User: The target is a bacterial molybdopterin synthase sulfur carrier subunit, and the binder is a 90-residue minibinder.

Target sequence: MKLRVLLFAQCSDIVGSRKVDLDLPDGSTVQDLMDHFSAKYPPMKKLDRSIMLSVNQEYVEREQLLKDGDEVAVITPVSGG

Starting design: PSLEAILEERIENNAIKMMNAVIREGVKSERIKELLRKVMDGEYTLEDLKEIEELLRKEKGEGSKAFKDFREARKRAEELMKELEEAKNE

The two are predicted to dock like this:
Amino acid sequence: MKLRVLLFAQCSDIVGSRKVDLDLPDGSTVQDLMDHFSAKYPPMKKLDRSIMLSVNQEYVEREQLLKDGDEVAVITPVSGG
Amino acid sequence: PSLEAILEERIENNAIKMMNAVIREGVKSERIKELLRKVMDGEYTLEDLKEIEELLRKEKGEGSKAFKDFREARKRAEELMKELEEAKNE
């Protein structure tokens, strides 16, 4: 199952890219995607609880199933500027 | 870091506020979702943001948190973009 992942602010800095192509097993959830990033990039663990995720520009719960071709945004909270 | 780099980071952080305002409250409008994709890609214009703002006004009302938060962030985006253009022309 192929996904396009968009990363912002601290998440993009940790991963080193704003856009990542990701392959996950069929039947993977949004939380499985987060677990993948937390395992591969340990600093992401500190952000896990604060991250909001969207699939195709819609808010999603962590339990929602992903589909092939989904665009997932990993959105970190930001402080006021 | 350079002034341009600081302003670009502030623009990105402010774009995240715009995304949060729309996504957290949810929208039905497919046009808002299409325009939000431009914001996520970093390829939006001030016209795009003003269109989102007006559509949010229609869908959620002027008193809604989504509209108020988005409008504040859109005004901030306009200020930051102007500052960035000035920094590039120094």

How does this design sit on the target?

Model: All structures and binding outcomes here are computed predictions, with nothing measured experimentally. The binder uses two helices. Helix 1 lays I16, M19, N20 and I23 across a largely hydrophobic surface that includes target F8, M52 and V78, while its E12 pairs with target R18. Helix 2 surrounds target Q57, sets M40 against target F8, and forms salt bridges from K33, R37 and D41 to target E58, E71 and K19, respectively.

User: Take the binder swaps N13->W and M40->V together. N13 touches target V78, and M40 rests against target L6, F8, Q57 and A73. True or false: this variant and the start bind about equally?

Model: False; the variant is predicted to bind far worse, and it cannot be placed reliably. Tryptophan may crowd the interface or valine may leave a gap, but their effects cannot be separated. The start remains the running best.

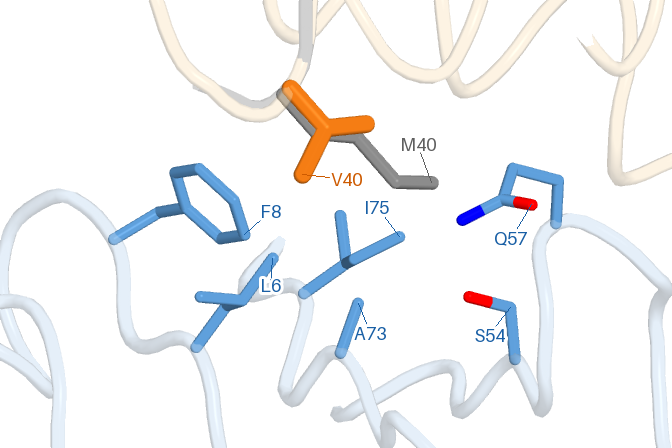
M40->V is overlaid on the earlier pose near target L6, F8, Q57 and A73, with the old side chain gray, the new one orange and target residues blue. Each close-up shows one of several predicted models, with close polar atoms joined by dashes; the text counts only contacts that most of the models share.

User: Binder E12 forms a salt bridge with target R18 and a hydrogen bond to the backbone of target A9. Is E12->Q deleterious to binding?

Model: Yes, it is predicted to be deleterious, and no dependable binding arrangement emerges. Glutamine has a similar size but no charge, which suggests that the salt bridge matters.

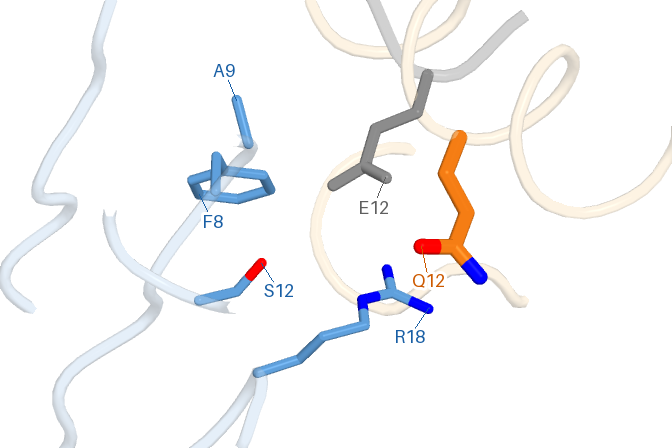
E12->Q is shown beside target F8, A9 and R18.

User: Binder K33 lies against target E58 and pairs with its charge. How does K33->N affect the thermodynamic favorability of binding?

Model: Predicted favorability drops sharply, leaving the binder's placement uncertain. Short, neutral asparagine probably lacks both the reach and the charge to hold target E58.

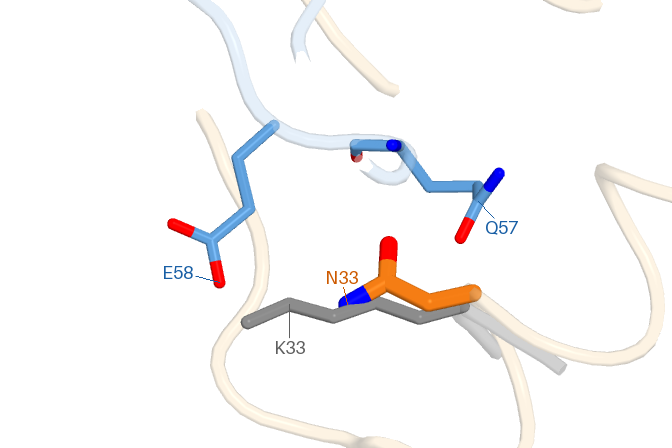
K33->N is overlaid on the earlier pose beside target Q57 and E58.

User: Binder I23 touches target M52, S54 and Y59. Is I23->L a gain or a loss for binding?

Model: A predicted gain, so this variant becomes the running best. Leucine keeps target M52 and S54 and trades Y59 for Q57 and E58. Branching farther from the backbone may fit this patch better.

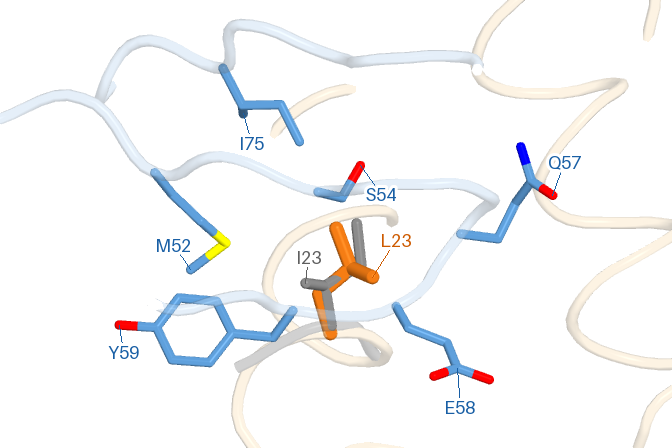
I23->L is shown among target M52, S54, Q57, E58 and Y59.

User: Binder E9, on helix 1, has no lasting contact with the target. Does E9->R bring about stronger binding than the running best?

Model: Yes, stronger binding is predicted, and R9 is carried forward with L23. Arginine leans on target A9 and forms a salt bridge with target D13. Replacing a negative charge with a positive one near that acid is the likely benefit.

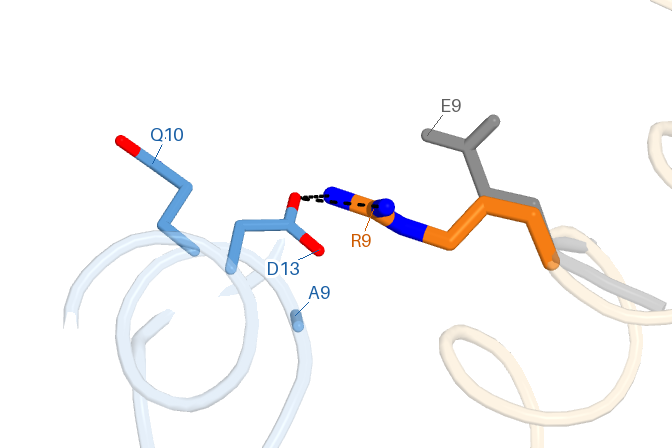
E9->R is shown near target A9, Q10 and D13.

User: Binder I16 nestles against target F8 and V78. Would the I16->H variant be a stronger or a weaker candidate?

Model: Much weaker, by the prediction, with no trustworthy fit to inspect. Histidine's polar, rigid ring probably suits these two hydrophobic neighbors poorly.

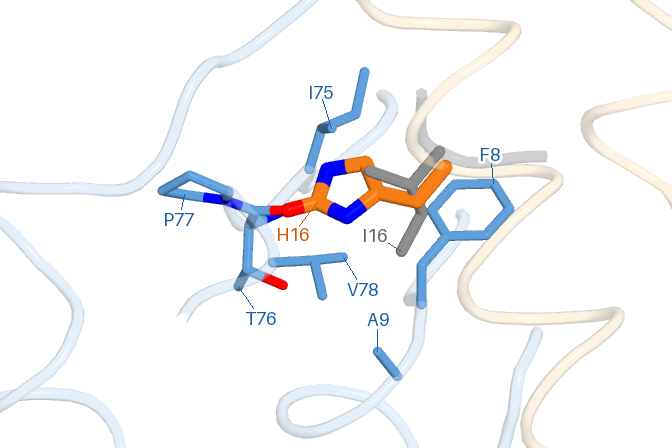
I16->H is shown with target F8, I75 and V78.

User: Next come R9->K and M19->I together. Binder R9 touches target A9 and pairs with target D13, while binder M19 touches target F8. True or false: this variant binds about as well as the running best?

Model: False; it is predicted to bind worse. K9 keeps the salt bridge but loses target A9, and I19 still meets target F8. Binder L23 shifts from target S54 and E58 to Y59, which also gains a hydrogen bond from binder N20. Either swap could be responsible.

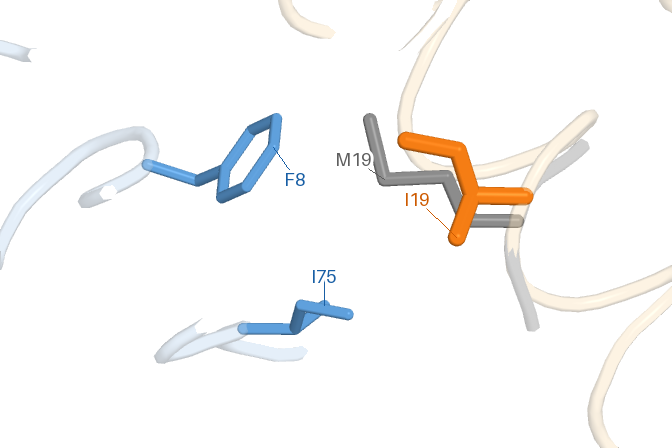
M19->I is shown beside target F8 and I75.

User: Binder E12 holds target A9 and R18. Binder D41 pairs with target K19, makes a backbone hydrogen bond with target R18 and sits near the like charge of target E71. Is combining E12->K with D41->N deleterious?

Model: Yes, severely so in the prediction, and the binding geometry is unresolved. Lysine plausibly repels target R18, consistent with the cost of E12->Q, though D41->N may contribute.

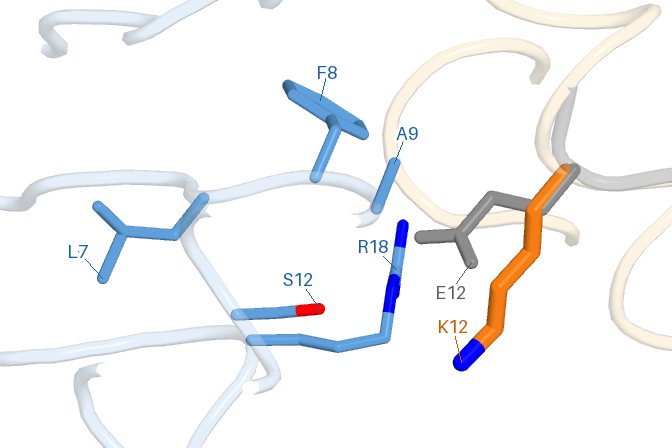
E12->K is overlaid on the earlier pose near target A9, S12 and R18.

User: Back to binder I16, against target F8 and V78. How does I16->M affect the favorability of binding?

Model: Computed favorability is essentially unaffected, so I16 stays. Methionine keeps both contacts and adds target I75 and T76, while binder M19 also reaches target I75. Hydrophobic character seems to be what counts, as the added contacts bring no clear benefit.

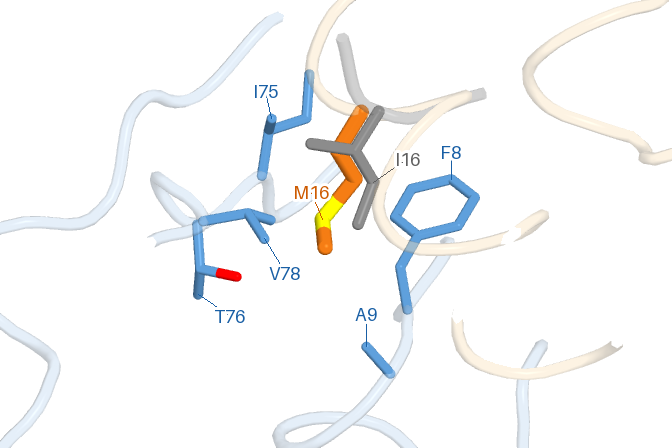
I16->M is shown among target F8, I75, T76 and V78.

User: E12->D shortens the binder acid that engages target R18 and the backbone of target A9. Gain or loss?

Model: A predicted loss. Aspartate keeps the salt bridge but drops the backbone hydrogen bond, and new contacts from binder N20 and L23 to target Y59 do not compensate. Glutamate's length probably lets it serve both partners at once.

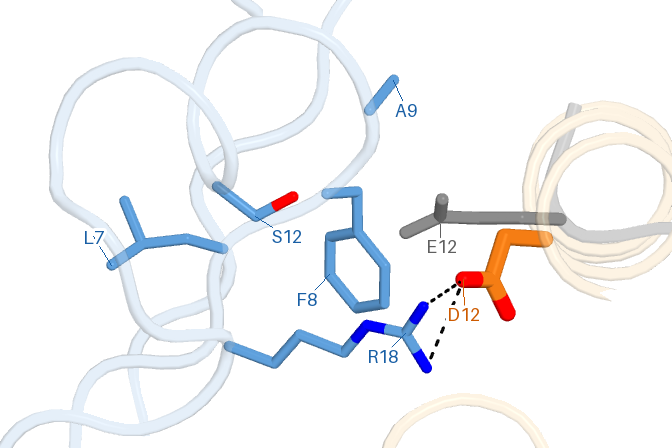
E12->D is shown near target F8, A9 and R18.

User: Does R9->H, replacing the binder arginine that contacts target A9 and D13, bring about stronger binding?

Model: No, modelled binding weakens. Histidine makes no persistent contact with the target. Being shorter and mostly uncharged, it is presumably unable to sustain the salt bridge.

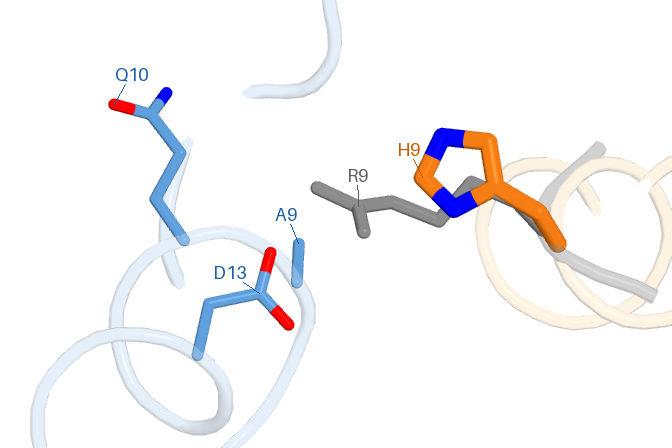
R9->H is shown with target A9, Q10 and D13.

User: In the running best, binder K33 touches target Q57 and forms a salt bridge with target E58. Would K33->L make a stronger or a weaker candidate?

Model: A far weaker one is predicted. Leucine touches target Q57 and makes a backbone hydrogen bond to it, but loses target E58. Binder L36 leaves target Q57, and binder L23 leaves target S54 and E58, joining binder N20 at target Y59. Together with K33->N, this suggests that the lysine's charge anchors the region.

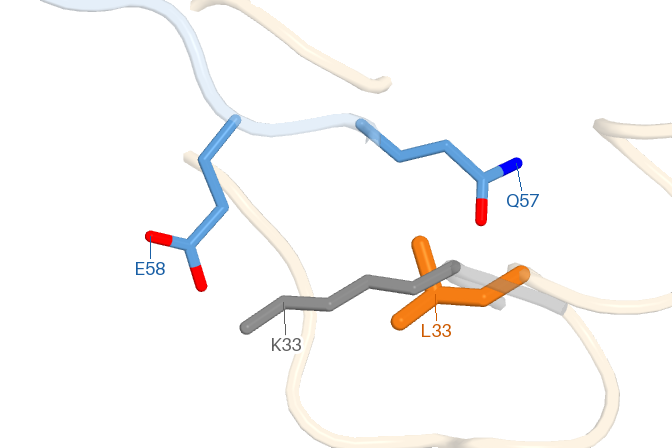
K33->L is shown beside target Q57 and E58.

User: Binder N20 touches target M52. True or false: the N20->R variant and the running best bind about equally?

Model: False; the variant is predicted to bind better and becomes the running best. Arginine keeps target M52, reaches target I75 and hydrogen-bonds to the backbone of target T76. Binder M19 also gains target I75, while binder N13 loses target V78. Fuller coverage of this hydrophobic patch may explain the gain.

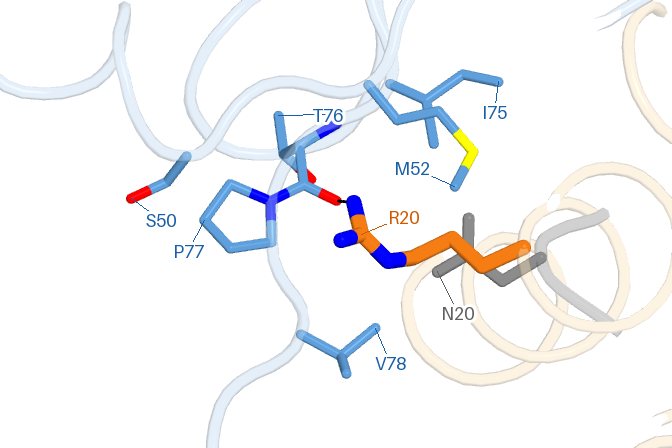
N20->R is shown among target M52, I75, T76 and V78.

User: Is I16->D, at the binder position facing target F8 and V78, deleterious to binding?

Model: Yes, the predicted harm is large, and no reliable complex results. Burying a charge against nonpolar side chains is costly, which likely explains why aspartate fails where isoleucine and methionine serve.

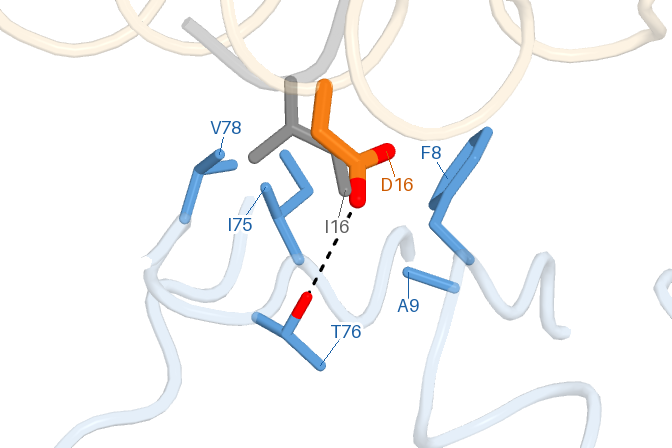
I16->D is shown near target F8, I75 and V78.

User: Binder D41 pairs with target K19, and binder E90, at the chain's end, has no regular target contact. How do D41->I and E90->Q together affect the favorability of binding?

Model: It goes up in the prediction, and both swaps enter the running best. I41 lies against target L6 and K19, while Q90 remains unengaged. Binder R37 settles against target E71, and binder M40 loses a backbone hydrogen bond to target R18. Nonpolar contact at position 41 is a plausible cause, but neither swap is tested alone.

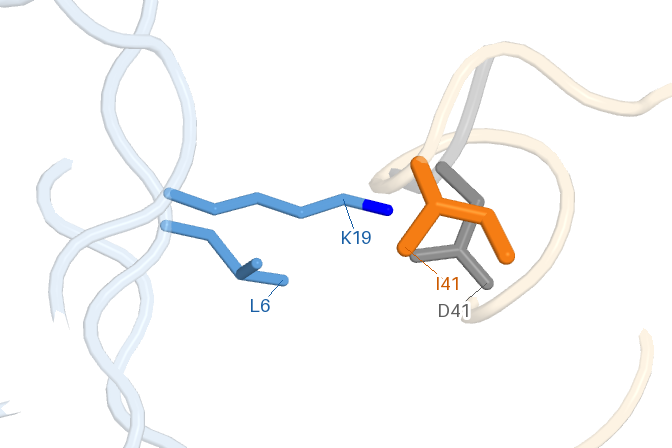
D41->I is shown beside target L6 and K19.

User: Binder K17 touches target V78, and binder M40 now touches target F8, Q57 and A73. Is K17->Y with M40->H a gain or a loss?

Model: A large predicted loss. Y17 still meets target V78. H40 keeps target Q57 and hydrogen-bonds to target S54, but gives up F8 and A73. Binder K33, R37 and I41 also lose packing against target Q57, E71 and K19, respectively. Helix 2 may be loosening without methionine, although the tyrosine could share the blame.

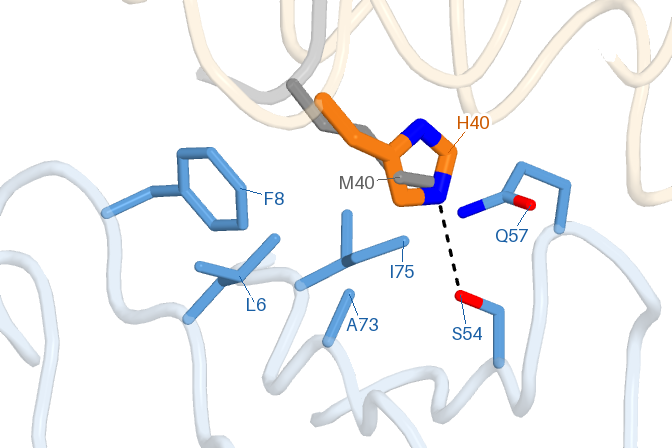
M40->H is shown among target F8, S54, Q57 and A73.

User: Binder R20 covers target M52, I75 and V78 and bonds to the backbone of target T76. Does R20->I bring about stronger binding?

Model: No; predicted binding roughly matches the running best, which keeps R20. Isoleucine retains target M52 and I75 without the hydrogen bond. Binder N13 regains target V78, while binder R9 and E12 lose packing at target A9, and binder M19 loses target I75. Reaching I75 from position 20, which asparagine does not do, may matter more than the hydrogen bond.

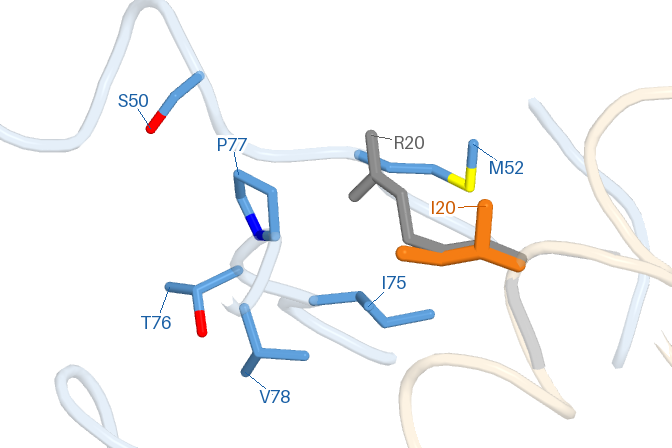
R20->I is shown with target M52, I75 and T76.

User: Binder L36 rests against target Q57. Would the L36->Q variant be a stronger or a weaker candidate?

Model: It is expected to be weaker. Glutamine only grazes target Q57, and binder M19 and I41 lose target I75 and K19, respectively. Leucine's nonpolar bulk probably helps seat the helices.

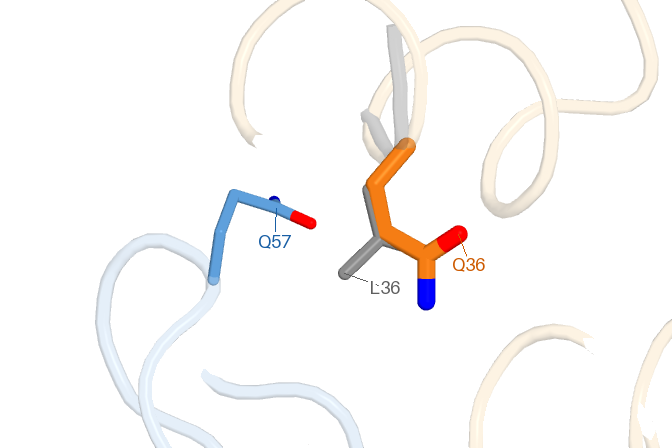
L36->Q is shown beside target Q57.

User: Binder I41 touches target L6 and K19. True or false: the I41->Y variant and the running best bind about equally?

Model: True, as predicted, so I41 stays. Tyrosine keeps both contacts and also touches and hydrogen-bonds to target E71, while binder R37 loses its packing there. These changes may offset each other.

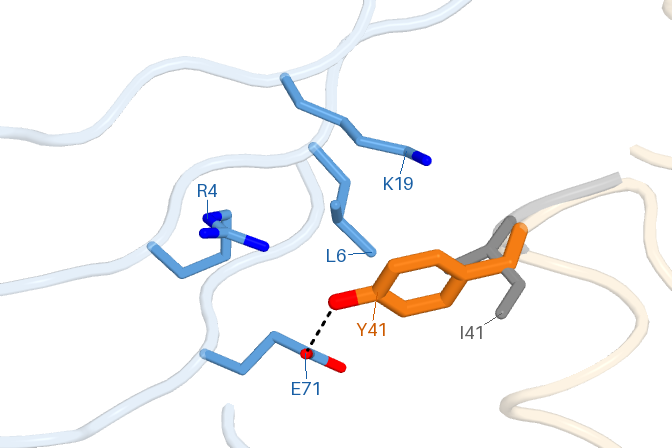
I41->Y is shown near target L6, K19 and E71.

User: Which design is best overall?

Model: The one carrying E9->R, N20->R, I23->L, D41->I and E90->Q. It is predicted to bind far better than the start, with a confidently modelled interface.

Final design: PSLEAILERRIENNAIKMMRAVLREGVKSERIKELLRKVMIGEYTLEDLKEIEELLRKEKGEGSKAFKDFREARKRAEELMKELEEAKNQ

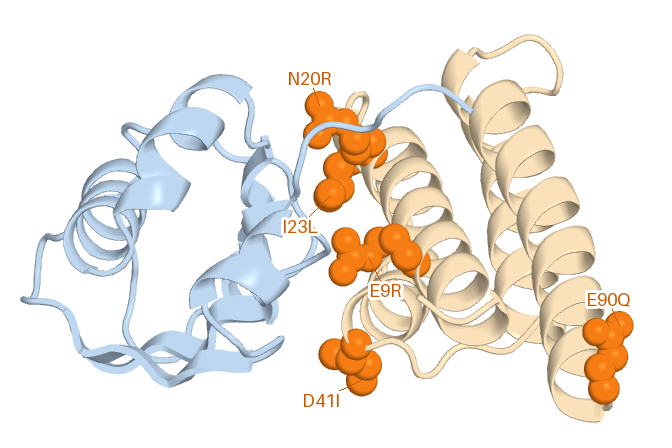
The whole final complex shows the target in pale blue and the binder in pale orange, with side chains that differ from the start as orange spheres.

User: What does this target want from a binder?

Model: The predictions favor a hydrophobic center flanked by matched charges. On binder helix 1, that means isoleucine or methionine at 16 against target F8 and V78, arginine or isoleucine at 20 over target M52 and I75, and leucine at 23. On helix 2, they favor L36 against target Q57. M40 and a large nonpolar or aromatic residue at 41 also look suitable, though the case for them rests mainly on paired swaps.

Around that center, the predictions favor binder R9 facing target D13, binder E12 reaching both target R18 and the A9 backbone, and binder K33 facing target E58. They argue against histidine or aspartate at binder position 16, histidine at 9, glutamine at 36, shortening or neutralizing E12, and removing the positive charge at 33.